# Substitutions in a nanobody designed against a DUF488 family protein

The target was a DUF488 family protein from *Arthrobacter*.

Target sequence: MAGIGGVTPSQLRLQRIYAEPDGGFRVLVDRLWPRGMSKARAELDEWFKDAAPSTELREWFGHRPERWEGFTRRYLQELENNDAVVDFAAQCAGRPETVLLFGARNEQENEAVVLRDYLLGRNLT

Starting nanobody (numbered sequentially, not by an antibody scheme): QVQLQESGGGLVQPGGSLRLSCAASGRFLRIKLASWFRQAPGKEREFVAVASWNGSSTFYADSVQGRFTVSRDDAKNTVYLQMNSLKPEDTAVYYCAILVAPESGRPRLYWGQGTQVTVSA

Every structure and binding outcome below was computed, and none was measured.

## 1. Ser57Thr and Leu99Ile

In the starting design, the first parent, CDR2 residue Ser57 lay against target Asp87 and CDR3 residue Leu99 against target Ile4. In silico, affinity declined with Ser57Thr and Leu99Ile together. No reliable pose emerged, and the parent was kept. Both new side chains branch next to the backbone, which may have hindered packing, but their effects could not be separated.

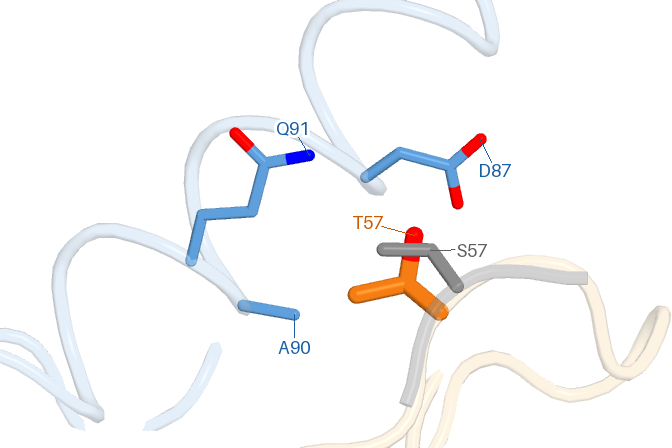
Ser57Thr near target Asp87, Ala90 and Gln91, with the old side chain gray, the new one orange and target residues blue. Dashes in these pictures mark polar contacts in a single prediction; the text goes by what most predictions agree on, which may be fewer bonds.

## 2. Leu99His

Leu99His changed only the residue resting on target Ile4. The comparison with the parent predicted far weaker binding. The candidate could not be docked with confidence and was dropped. A polar ring was probably a poor partner for the aliphatic isoleucine.

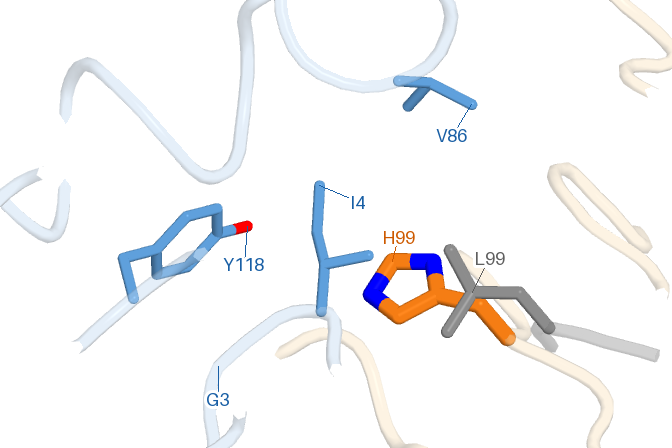
Leu99His near target Ile4, Val86 and Tyr118.

## 3. Lys32Tyr and Ser35Asn

In CDR1, Lys32 formed a salt bridge with target Asp83 and leaned on Val86, while Ser35 grazed target Gly5. With Lys32Tyr and Ser35Asn introduced, predicted affinity fell. The pose became uncertain, and neither was kept. Tyrosine cannot pair charges with aspartate, a plausible cost, although Asn35 may also have contributed.

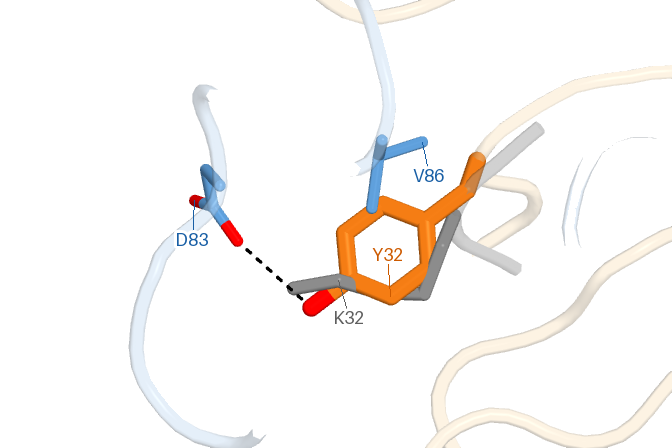
Lys32Tyr beside target Asp83 and Val86.

## 4. Pro107Lys

Pro107Lys replaced a CDR3 proline that only brushed target Ile4 and Tyr118. In silico, affinity improved, and this candidate became the parent. Lys107 formed a salt bridge with target Glu80, made hydrogen bonds involving both residues' backbones, and lay against target Val86. The long, positively charged side chain apparently helped tie the loop to this acidic helical site.

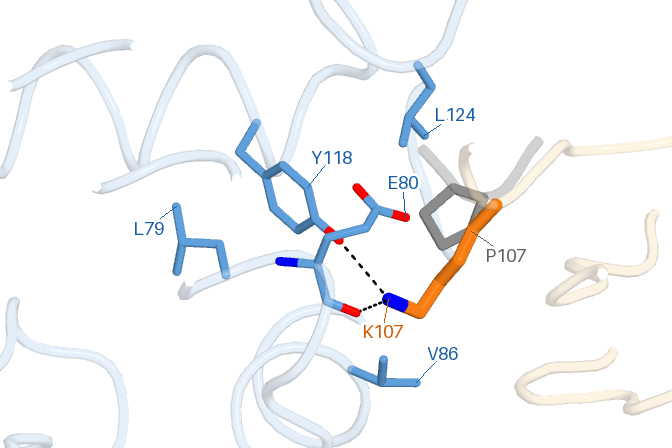
Pro107Lys near target Glu80, Val86 and Tyr118.

## 5. Arg106Ser

Arg106Ser shortened a CDR3 residue that rested on target Glu80 and Leu124 and hydrogen-bonded to the backbone of Asn123. Against the parent, the prediction was for weaker binding, so arginine stayed. Ser106 only skimmed target Met1 and Glu80. In this setting, serine seemingly could not replace the contacts that arginine reached.

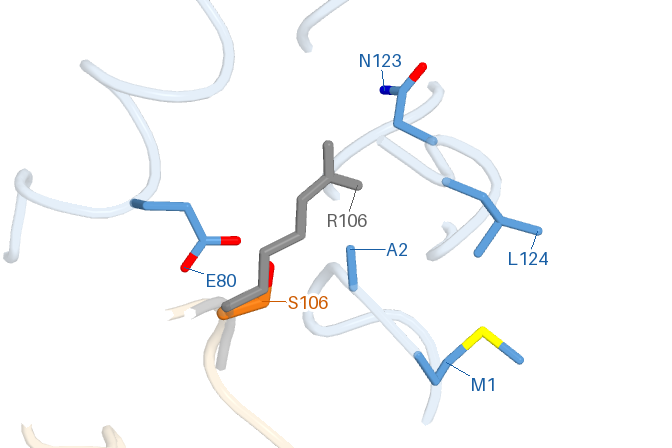
Arg106Ser near target Glu80, Asn123 and Leu124.

## 6. Gly105Ala

Gly105, in CDR3, made only glancing contact with target Glu80. With Gly105Ala introduced, modelled affinity fell, and the parent stood. Ala105 had no consistent target contact, although binder Lys107 gained a hydrogen bond to the backbone of target Leu79. The contacts did not explain the decline; the loop may have needed glycine's conformational freedom.

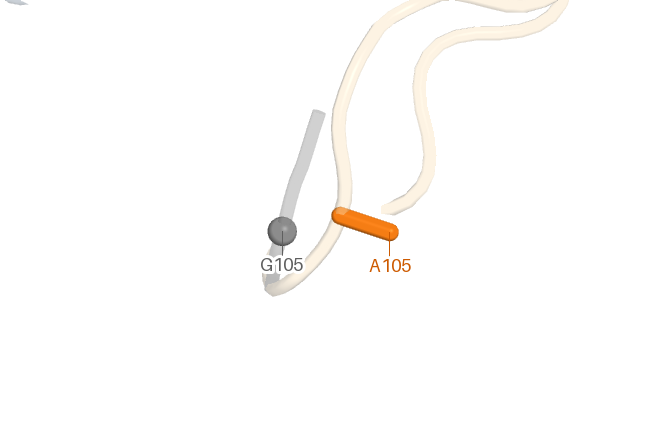
Gly105Ala, with no target residue close enough to be drawn.

## 7. Leu33Tyr and Gly105Ile

Leu33Tyr altered a CDR1 residue seated on target Val86, and Gly105Ile altered the glycine at the edge of target Glu80. In silico, affinity declined sharply. No dependable complex was obtained, and both were discarded. Tyrosine may have crowded the target helix, isoleucine may have restricted CDR3, or both.

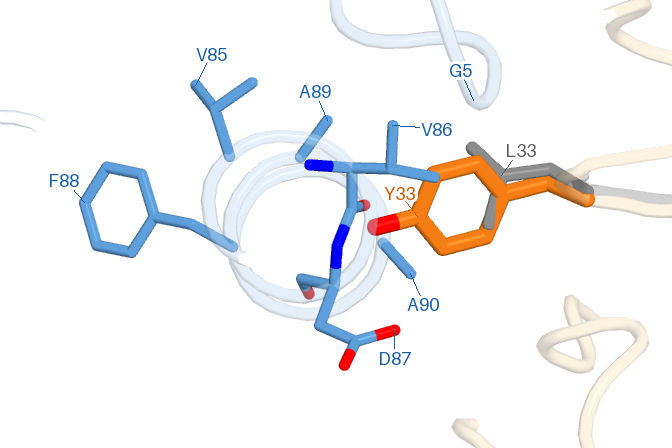
Leu33Tyr, overlaid on the parent's pose, near target Val86, Asp87 and Ala90.

## 8. Lys107Leu

Lys107Leu exchanged the lysine that bonded to target Glu80 and covered Val86. The candidate was predicted to bind less well than the parent and was set aside. Leu107 made only faint contact with target Tyr118 and Leu124. Binder Arg106 took up a salt bridge to Glu80, but this apparently did not make up for the lost hydrogen bonds and packing.

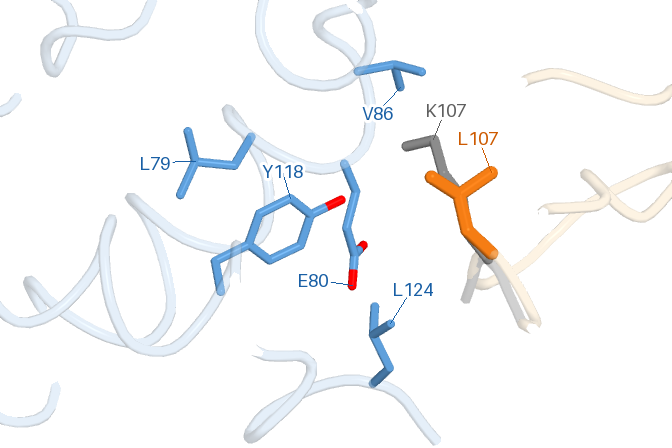
Lys107Leu near target Glu80, Val86, Tyr118 and Leu124.

## 9. Ser35Arg

Ser35, in CDR1, had no persistent target contact in the parent. With Ser35Arg introduced, predicted affinity fell steeply. The candidate lacked a credible pose, and serine was retained. A long, charged side chain probably found neither room nor an acidic partner among the small, nonpolar target residues nearby.

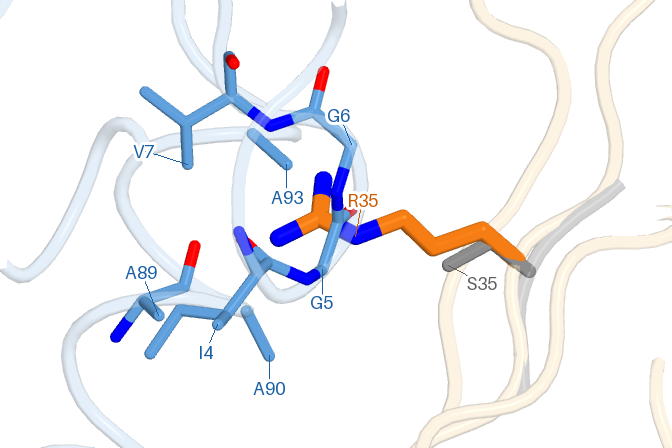
Ser35Arg, overlaid on the parent's pose, near target Ile4, Gly5, Ala90 and Ala93.

## 10. Val50Ala and Arg106Ser

Val50, in CDR2, pressed on target Ala90, while Arg106 contacted target Glu80, Asn123 and Leu124. In silico, Val50Ala with Arg106Ser improved affinity greatly, giving a new parent.

Ala50 scarcely met Ala90, but binder Asn54 gained a hydrogen bond to target Asp87, and binder Phe59 settled against the same aspartate. Ser106 lay on Leu124 and hydrogen-bonded to the backbone of target Thr125. Because Arg106Ser alone had lowered predicted affinity in the same parent, Val50Ala made the difference, at least alongside serine. The smaller side chain may have let CDR2 sit closer to the helix.

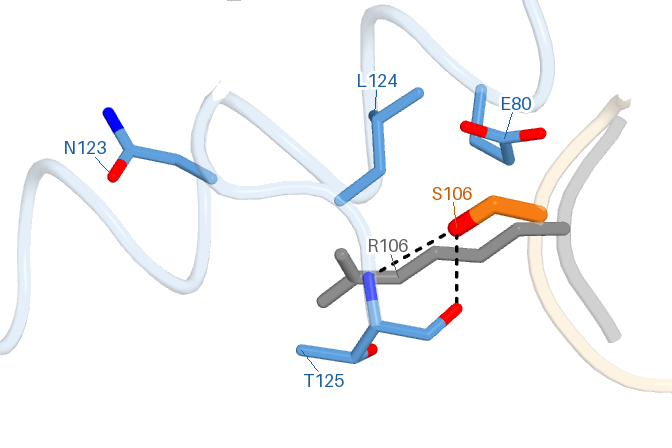
Arg106Ser near target Glu80, Leu124 and Thr125.

## 11. Lys107Met

Lys107 still held target Glu80 through a salt bridge and hydrogen bonds, and touched Val86. The comparison predicted about equal binding for Lys107Met, so the parent was unchanged. Met107 preserved the Val86 packing and the hydrogen bond from its own backbone to Glu80, while binder Ser106 gained a hydrogen bond to that glutamate. The charge therefore seemed dispensable in this parent when Glu80 was engaged in other ways.

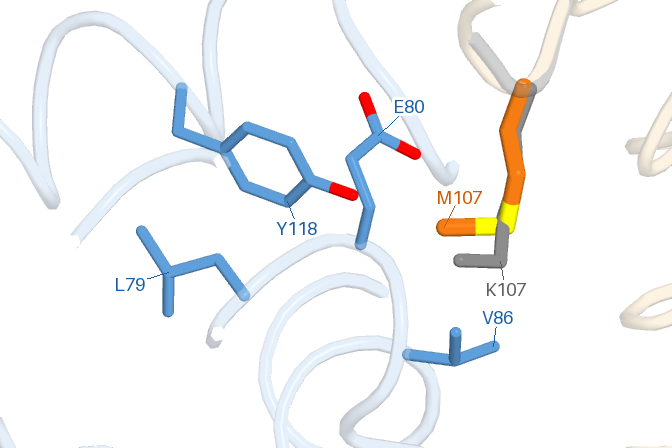
Lys107Met near target Glu80, Val86 and Tyr118.

## 12. Ser57His and Lys107Pro

Ser57His replaced a serine now only marginally in contact with target Asp87, and Lys107Pro returned the lysine at target Glu80 and Val86 to the original proline. With both introduced, predicted affinity rose, and the candidate became the parent.

His57 hydrogen-bonded to Asp87, and Pro107 rested on target Tyr118. Binder Ser106 bonded to Glu80 through both backbone and side chain, and framework Phe37 met target Ala93. Histidine's longer reach may have helped while Ser106 took over lysine's role, but neither substitution was tested alone in this parent.

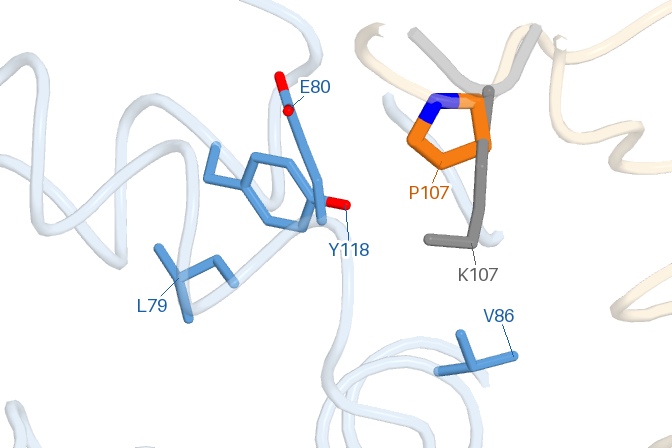
Lys107Pro near target Glu80, Val86 and Tyr118.

## 13. Phe59Tyr

Phe59, in CDR2, lay across target Asp87, Ala90 and Gln91. In silico, the Phe59Tyr candidate was on par with the parent, which was retained. Tyr59 added a hydrogen bond to Asp87 and stayed against Asp87 and Gln91, but no longer packed against Ala90. Another bond to an already well-partnered aspartate may have offered little.

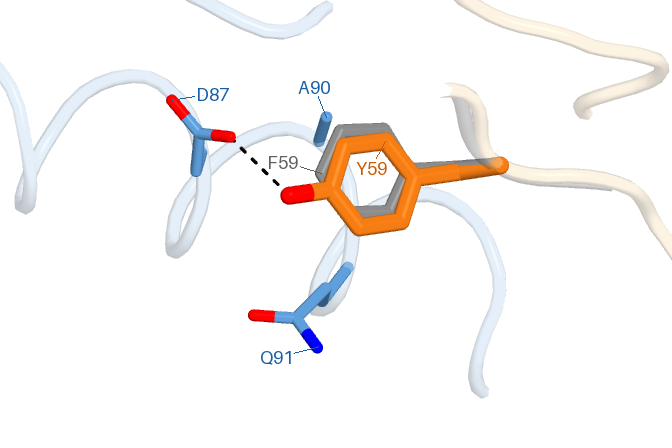
Phe59Tyr beside target Asp87, Ala90 and Gln91.

## 14. Ser52Glu and Asn54Lys

In CDR2, Ser52 and Asn54 both hydrogen-bonded to target Asp87, and Asn54 also touched target Asp83. Ser52Glu with Asn54Lys was predicted to bind far more weakly than the parent. No convincing pose remained, and both were rejected. Glutamate could have repelled Asp87, and either long side chain could have disrupted the compact hydrogen-bond network.

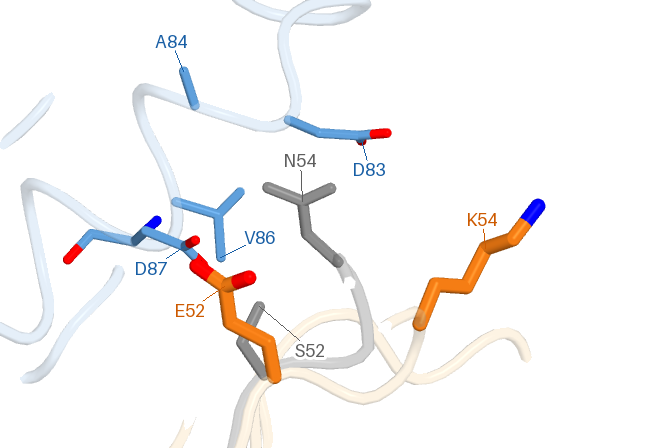
Ser52Glu and Asn54Lys, overlaid on the parent's pose, near target Asp83 and Asp87.

## 15. Leu99Lys

Leu99 now nestled against both Ile4 and Val86 of the target. With Leu99Lys introduced, modelled affinity dropped sharply. The binder could not be placed reliably, and leucine stayed. As with histidine, a polar group probably did not suit this hydrophobic patch, where burying a charge would be costly.

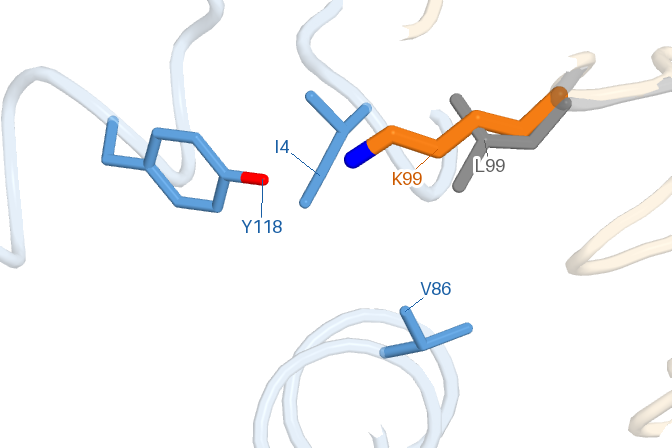
Leu99Lys, overlaid on the parent's pose, near target Ile4, Val86 and Tyr118.

## 16. Phe59Ile and Leu99Phe

Phe59Ile replaced the ring covering target Asp87, Ala90 and Gln91, and Leu99Phe replaced the leucine on target Ile4 and Val86. In silico, affinity declined greatly, and the parent was kept.

Ile59 held Ala90 and Gln91 but lost Asp87, while Phe99 added target Leu124 to its partners. The pose shifted: binder Pro107 reached target Glu80, and binder Arg108 reached target Thr125. However, Phe37 left target Ala93, Asn54 lost its bond to Asp87, and the Ser106 backbone released Glu80. Either change in shape could have displaced the binder.

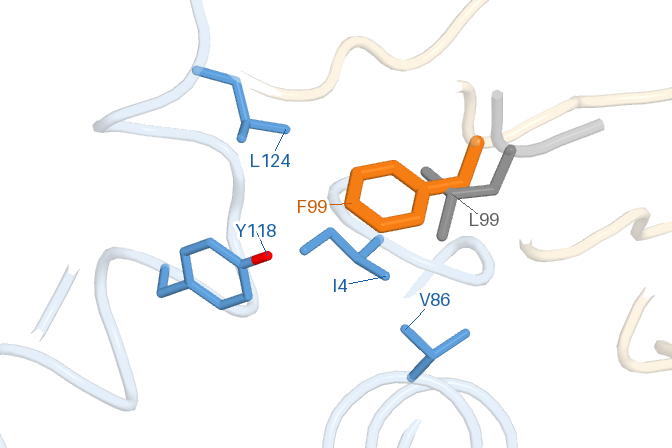
Leu99Phe near target Ile4, Val86, Tyr118 and Leu124.

## The final design and what the target favored

Candidate 12 was the best overall, carrying Val50Ala, Ser57His and Arg106Ser relative to the start. Its interface was modelled with confidence, and its predicted binding was far stronger than that of the starting design.

Final sequence: QVQLQESGGGLVQPGGSLRLSCAASGRFLRIKLASWFRQAPGKEREFVAAASWNGSHTFYADSVQGRFTVSRDDAKNTVYLQMNSLKPEDTAVYYCAILVAPESGSPRLYWGQGTQVTVSA

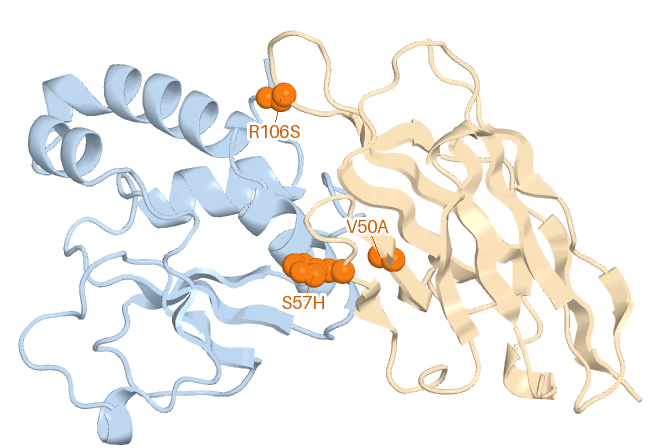
The final complex, with the target pale blue, the binder pale orange and side chains that differ from the start as orange spheres.

The predictions favored polar partners for the target's helical acidic residues: binder Ser52, Asn54 and His57 around Asp87, Lys32 at Asp83, and Ser106 linking Glu80 to Thr125. Lysine at binder position 107 helped alongside Arg106, but methionine and proline could each serve in designs with Ala50 and Ser106.

Nonpolar contacts completed the modelled interface. Binder Leu99 and Leu109 met target Ile4, Leu33 and Leu99 covered target Val86, Pro107 lay on target Tyr118, and framework Phe37 and Phe47 rested on target Ala93. At binder position 59, either phenylalanine or tyrosine suited the helix face.

The predictions also favored small residues at binder positions 35 and 105 and, together with Ser106, at 50. They argued against polar or charged groups at 99, against added bulk at 35 or 105, and against replacing the short hydrogen-bonding pair at 52 and 54 with long, charged side chains.